The target was a bacterial DUF4258 domain-containing protein.

Target sequence: MEINNIRDAVRDMRLVWNKHILERMMKRGVSREEVKQAILYGEIIEEYPNDYPFPSCLILYNHLRPLHIVAAYSEENRNAYIITAYIPDSDHFESDLKTRRVQ

Starting nanobody sequence: EVQLLESGGGLVQPGGSLRLSCAASGFTLSDYDMSWVRQAPGKGPEWVSGIHDVIDKTYYADSVKGRFTISRDNSKNTLYLQMNSLRAEDTAVYYCAKSVREGGKLVIDYRGQGTLVTVSS

Predicted starting complex, target first:
Amino acid sequence: MEINNIRDAVRDMRLVWNKHILERMMKRGVSREEVKQAILYGEIIEEYPNDYPFPSCLILYNHLRPLHIVAAYSEENRNAYIITAYIPDSDHFESDLKTRRVQ
Amino acid sequence: EVQLLESGGGLVQPGGSLRLSCAASGFTLSDYDMSWVRQAPGKGPEWVSGIHDVIDKTYYADSVKGRFTISRDNSKNTLYLQMNSLRAEDTAVYYCAKSVREGGKLVIDYRGQGTLVTVSS
């Protein structure tokens, strides 16, 4: 997964938001602008190449507050899809928000 | 309590058809990534088909594409797998699986007890 492909999708208005993700973001207080900034300036902290229907990755952006984004990228249509966006907690990650806890 | 109950398995001849059902309770099926996984005797689990909750697209392993169709009926909270043109290598226990994201990583949260499909002449 190349982060530049997802960043290009943001710049080219090829970022896809479905109703489900928009509703979840609203309940969590996460804006579309925060998600775009996280993609443009964040870092990939995990990759999920076997995700279906498209490969996905986990992006961390820690600016005004920490944010995790899962984004998928379709090589076929060159769209990026926002799968989930949330404020990370300590349940799954260490205090650096990028080292996964062993459970 | 979350439960997944598969049914519709049985003995069928090669070239035949079966329709599997997975009745879900304790959660809304359309809110999650749902899939069918099979396990042939003496083999490890093999992913077969899925429906993605966000992208709203069905997808299939190459071994079943064109022969199997996944679907769901949200009013009955039930997932289906229509299996056509069955072959001996399709013999397996078929499981319905619910997945969630744990810190972003997709994992199987629950799977049912399975339903046996035997394809034999």

Every structure and binding effect described here, however plausible, was computed rather than measured.

## Design 1: K57M, Y59V

We began in the binder's CDR2 with K57M and Y59V. K57 only grazed target F54, while Y59 rested on target Y52 and P53. The modelled interaction got stronger, and this became the parent sequence, the base for further substitutions.

M57 settled against target P53 and F54, V59 kept the tyrosine's partners, and binder H52 reached target Y52. Methionine probably suited this nonpolar patch better than lysine, although neither substitution was tested alone.

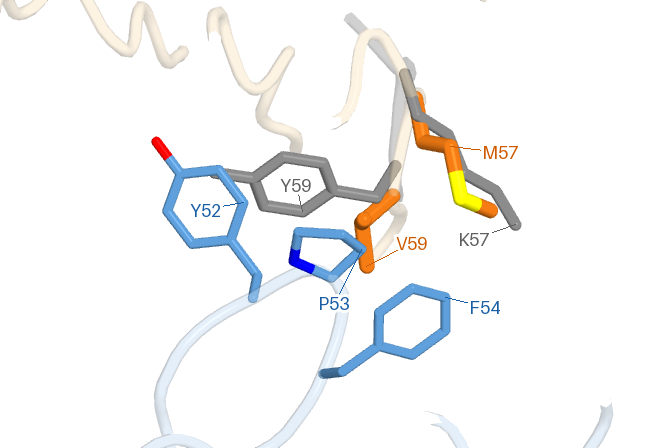
K57M and Y59V beside target Y52, P53 and F54, with old side chains in gray, new ones in orange and target residues in blue. The close-ups each come from a single predicted structure, whose polar contacts are dashed; a bond that most other predictions lack is treated as absent in the text.

## Design 2: E102A, G103N

Next came E102A and G103N in CDR3. Both original residues made backbone hydrogen bonds to target R100, and E102 also leaned on target H92. The calculation showed no clear preference, so the parent sequence stayed.

A102 gave up most of that contact, while N103 engaged target Y86, H92, F93 and R100. Perhaps gains and losses cancelled.

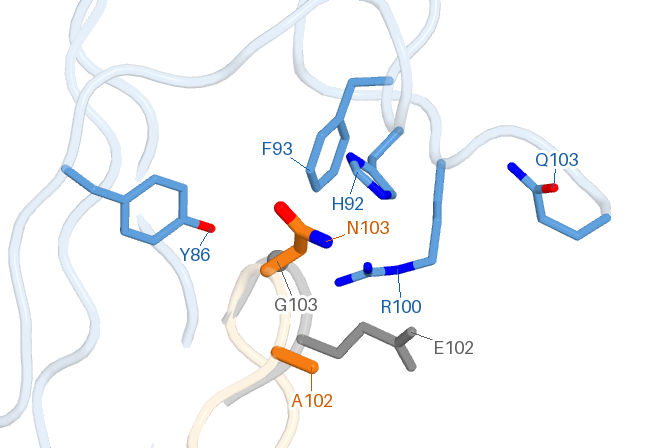
E102A and G103N near target Y86, H92, F93 and R100.

## Design 3: I55Y, R101F

I55Y and R101F introduced aromatic rings. Binder I55 had nestled among target P53, F54, Y81 and I83, and binder R101 had formed a salt bridge with target D51. This design was strongly disfavored by the calculation.

No reliable binding pose emerged. Tyrosine may have been too bulky for the isoleucine's pocket, though removing the arginine could also have mattered.

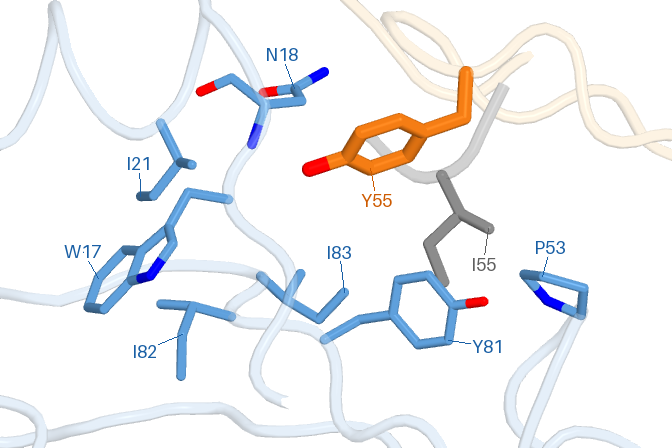
I55Y overlaid on the parent's pose, near target P53, Y81 and I83.

## Design 4: R101Y, K105L

R101Y and K105L replaced the arginine paired with target D51 and the lysine lying against target Y48. The modelled interaction got weaker.

Y101 met target I83 and T84, and L105 touched target Y48 and R100. However, the salt bridge was gone, and binder E102 let go of target H92 and R100. The added packing apparently did not cover these losses.

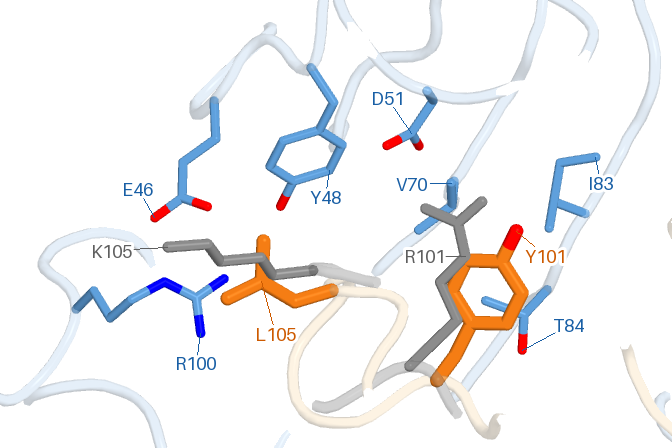
R101Y and K105L with target Y48, D51, I83, T84 and R100.

## Design 5: D33V, E102D

D33V changed a CDR1 residue that scarcely reached target Y52, and E102D shortened the acid beside target H92 and R100. The calculation favored the pair, and both entered the parent sequence.

V33 packed against target Y52, while D102 gained a hydrogen bond to target H92 and a salt bridge with target R100. Nearby backbone bonds rearranged. Either the nonpolar contact with the ring or the repositioned carboxylate could explain the gain.

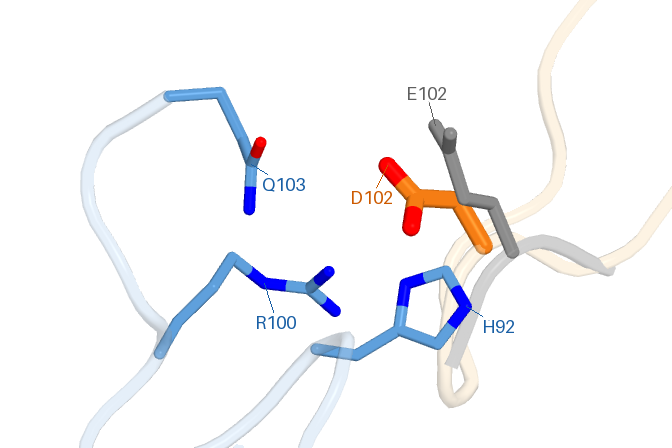
E102D beside target H92, R100 and Q103.

## Design 6: V54I, V59Y, R101Y, K105P

Here V54I, V59Y, R101Y and K105P came together. On the target, the valine at 54 had touched N18 and I21, the valine at 59 Y52 and P53, the arginine D51, and the lysine Y48. The modelled interaction became much weaker.

I54 and Y101 both reached target I83, and Y59 kept the valine's partners, but the salt bridge to target D51 vanished. So did position 105's backbone hydrogen bond to target Y48. Proline, rigid and lacking an amide hydrogen, was a plausible but unproven cause.

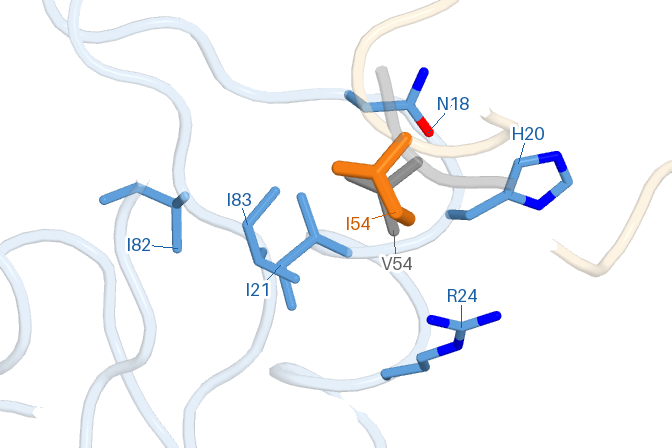
V54I among target N18, H20, I21 and I83.

## Design 7: V54S, G103D

V54S and G103D altered the valine against target N18 and I21 and the glycine whose backbone bonded to target Y86. The calculation disfavored this heavily.

Yet S54 hydrogen-bonded to target R24 and the backbone of target I83. D103 took over the hydrogen bond to target H92 and the salt bridge with target R100 from binder D102, and binder I55 slipped off target F54. The new polar bonds may not have repaid the cost of shedding water.

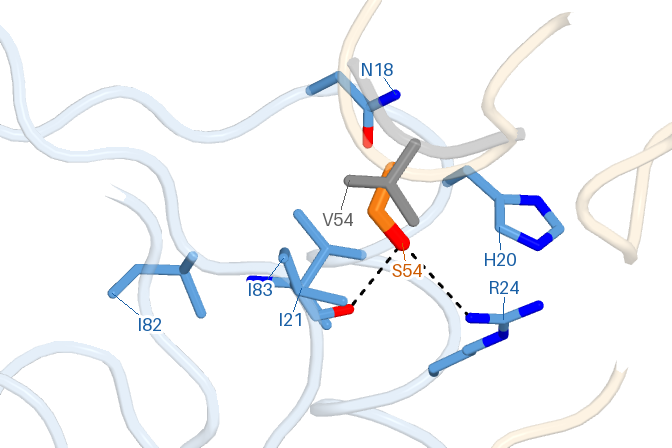
V54S near target N18, I21, R24 and I83.

## Design 8: D31S, G50H

Before D31S and G50H, binder D31 bonded through its backbone to target R24, and G50 only brushed target Y52. The result was a far weaker modelled interaction.

S31 kept the backbone bond and H50 packed against target Y52, while CDR3 contacts shifted, with binder G103 losing its bond to target Y86. These contacts did not explain so large a drop.

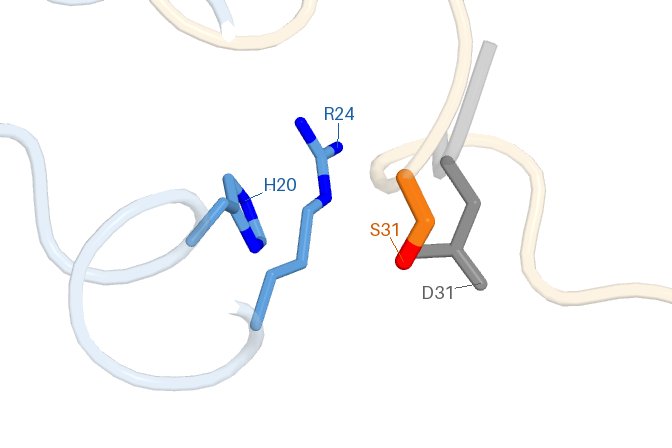
D31S beside target H20 and R24.

## Design 9: V33L, M34L, G50Y, L106N

V33L, M34L, G50Y and L106N all lay around target Y52. Binder V33 and L106 pressed on that ring, while M34 and G50 hardly met it. The combination was disfavored by the calculation.

Y50 now touched the ring, but binder positions 33, 59 and 106 stopped packing there, and D102 lost its salt bridge with target R100. A large residue at 50 may have displaced useful neighbors.

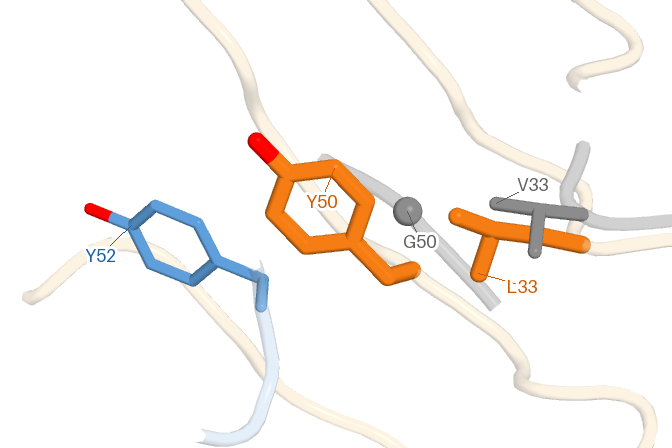
G50Y and V33L around target Y52.

## Design 10: I55L, M57R

I55L and M57R changed the residues covering target P53 and F54, with I55 also reaching target Y81 and I83. The modelled interaction weakened.

Both replacements kept those partners, although binder D102 lost its hydrogen bond to target H92. Leucine's different branching, or a charge returning to this nonpolar patch, might have been responsible.

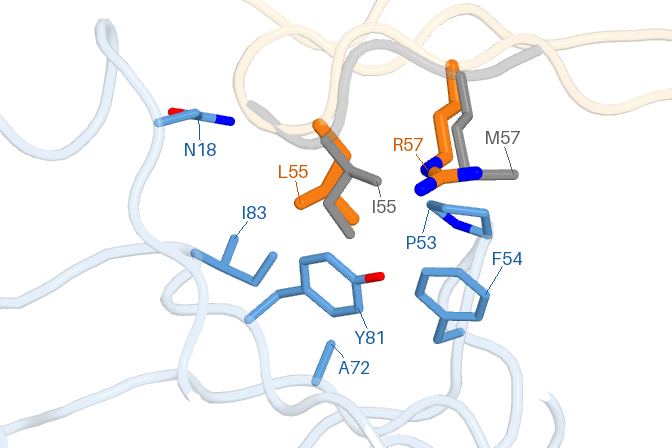
I55L and M57R against target P53, F54, Y81 and I83.

## Design 11: S30N, G104L

S30N changed a serine at the fringe of target H20. G104L added a side chain where glycine sat close to target Y48, L58, V70, Y86 and R100. The calculation strongly disfavored the design.

The binder could not be placed with confidence. Position 104 was closely surrounded, so leucine probably had no room.

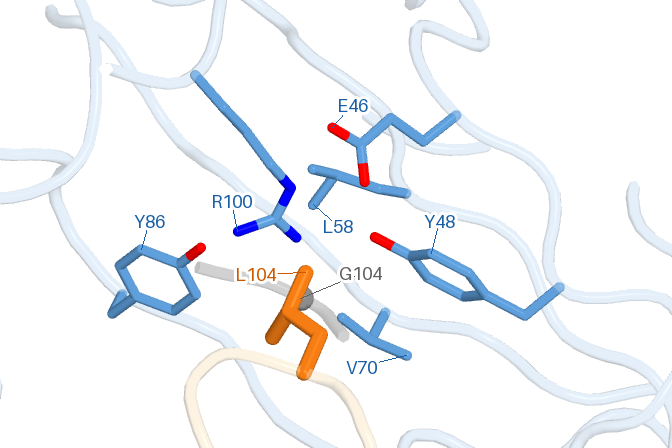
G104L amid target Y48, L58, V70, Y86 and R100.

## Design 12: S30D, D53N, V54I, R101Y

Now consider S30D, D53N, V54I and R101Y. Binder S30 had skimmed target H20, V54 had touched target N18 and I21, and D53 and R101 had formed salt bridges with target R24 and D51, respectively. The modelled interaction grew stronger, and all four joined the parent sequence.

D30 formed a salt bridge with target K19 and hydrogen-bonded to target H20. I54 packed against target H20 and I83, with Y101 also on the latter. N53 made little contact, and the old salt bridges disappeared, as did binder D102's with target R100. Since V54I and R101Y had also appeared in disfavored designs, D30 was an attractive explanation, but it was not isolated.

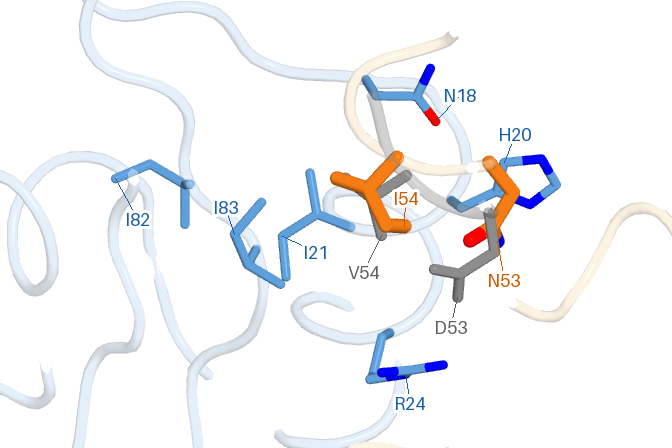
V54I and D53N near target N18, H20, R24 and I83.

## Design 13: I55Y, G104S

I55Y returned, this time with G104S. The isoleucine still occupied the pocket by target Y81 and I83, and the glycine's backbone bonded to target Y86. The modelled interaction weakened sharply.

There was no dependable pose to inspect. Crowding at either position would fit the earlier results.

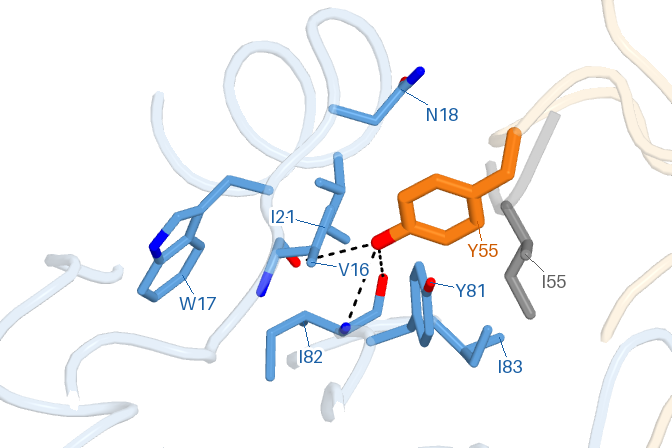
I55Y near target W17, N18, Y81 and I83.

## Design 14: I55E, K105H

I55E put an acid in place of that same pocket isoleucine, and K105H replaced a lysine lying on target Y48 and R100. This pair was disfavored by a wide margin in the calculation.

Again the pose was uncertain. Burying a charge among nonpolar residues was a likely penalty, although histidine's share remained unknown.

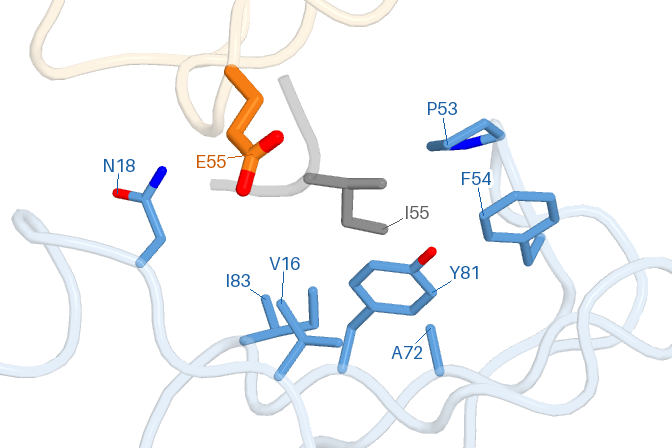
I55E overlaid on the parent's pose, near target P53, F54, Y81 and I83.

## Design 15: K105R, I108M

K105R kept a positive charge beside target Y48 and the similarly charged target R100, while I108M changed a residue without lasting target contact. The modelled interaction was essentially unchanged, and the parent sequence was retained.

R105 added a salt bridge with target E46 but stayed near target R100, where repulsion may have limited any benefit. M108 remained off the interface.

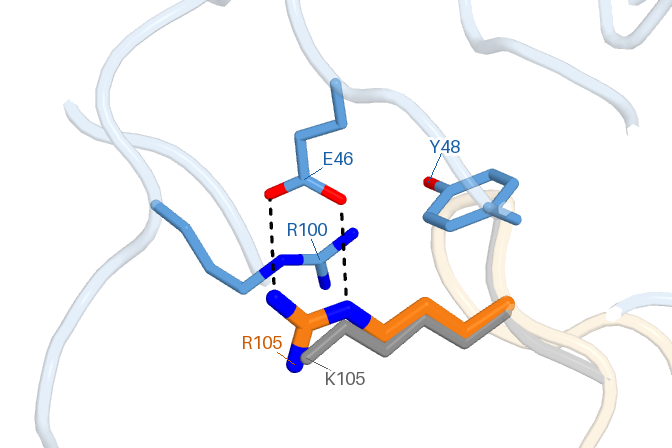
K105R with target E46, Y48 and R100.

## Design 16: D30S, I54S

D30S and I54S removed the acid bonded to target K19 and H20 and the isoleucine resting on target H20 and I83. The calculation disfavored the change.

S30 lost those bonds. S54 hydrogen-bonded to the backbone of target I83 but no longer packed against target H20. The loosened hold around that histidine was a reasonable explanation.

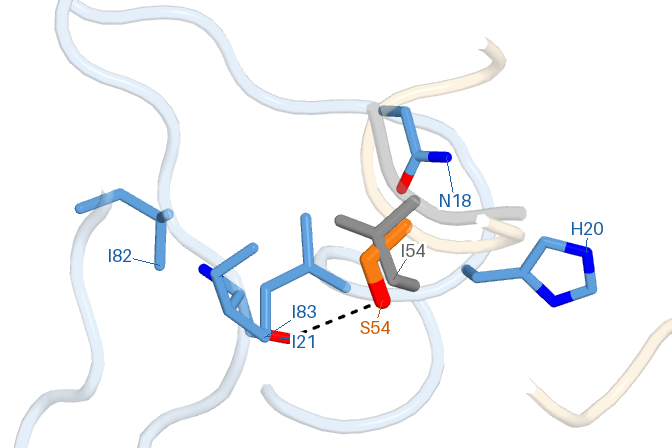
I54S beside target N18, H20 and I83.

## Design 17: D30E, S35D, H52L, G103D

D30E, S35D, H52L and G103D spanned all three CDRs. Binder D30 had engaged target K19 and H20, S35 had grazed target Y52, H52 had lain on target P53 and I83, and G103's backbone had bonded to target R100. The modelled interaction came out far weaker.

Without a trustworthy pose, the cause stayed unresolved, though G103D had also featured in an earlier large loss.

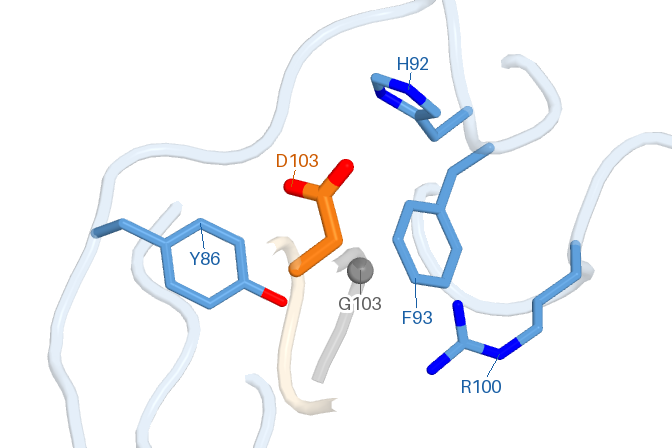
G103D near target Y86, H92, F93 and R100.

## What the predictions favored

Design 12 was the best overall. It carried S30D, D33V, D53N, V54I, K57M, Y59V, R101Y and E102D, with a confidently predicted pose and a much stronger modelled interaction than the starting nanobody.

Final sequence: EVQLLESGGGLVQPGGSLRLSCAASGFTLDDYVMSWVRQAPGKGPEWVSGIHNIIDMTVYADSVKGRFTISRDNSKNTLYLQMNSLRAEDTAVYYCAKSVYDGGKLVIDYRGQGTLVTVSS

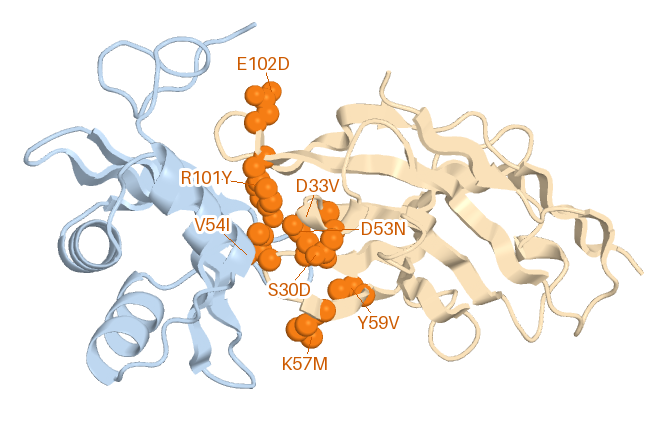
The final complex, with the target in pale blue, the binder in pale orange and side chains that differ from the start as orange spheres.

So what did this target want? Substitutions always came in groups, so each preference was an inference. The predictions favored a nonpolar center, with binder I55 among target P53, F54, Y81 and I83, supported by binder H52, I54 and M57. Around target Y52, they favored moderately sized hydrophobic side chains at binder positions 33, 59 and 106, alongside framework W47.

At the edges, they favored short acids: binder D30 facing target K19 and H20, and binder D102 facing target H92. Glycines at 103 and 104 let the binder's backbone bond to target R100 and Y86, although asparagine at 103 was tolerated alongside E102A. Lysine or arginine suited position 105 against target Y48, while tyrosine at 101 was favored in only one combination.

The calculation disfavored designs that replaced binder I55 or G104, enlarged G50, or placed serine at 54, aspartate at 103 or proline at 105. Extra contacts alone did not ensure stronger predicted binding, especially when they came at the expense of existing ones.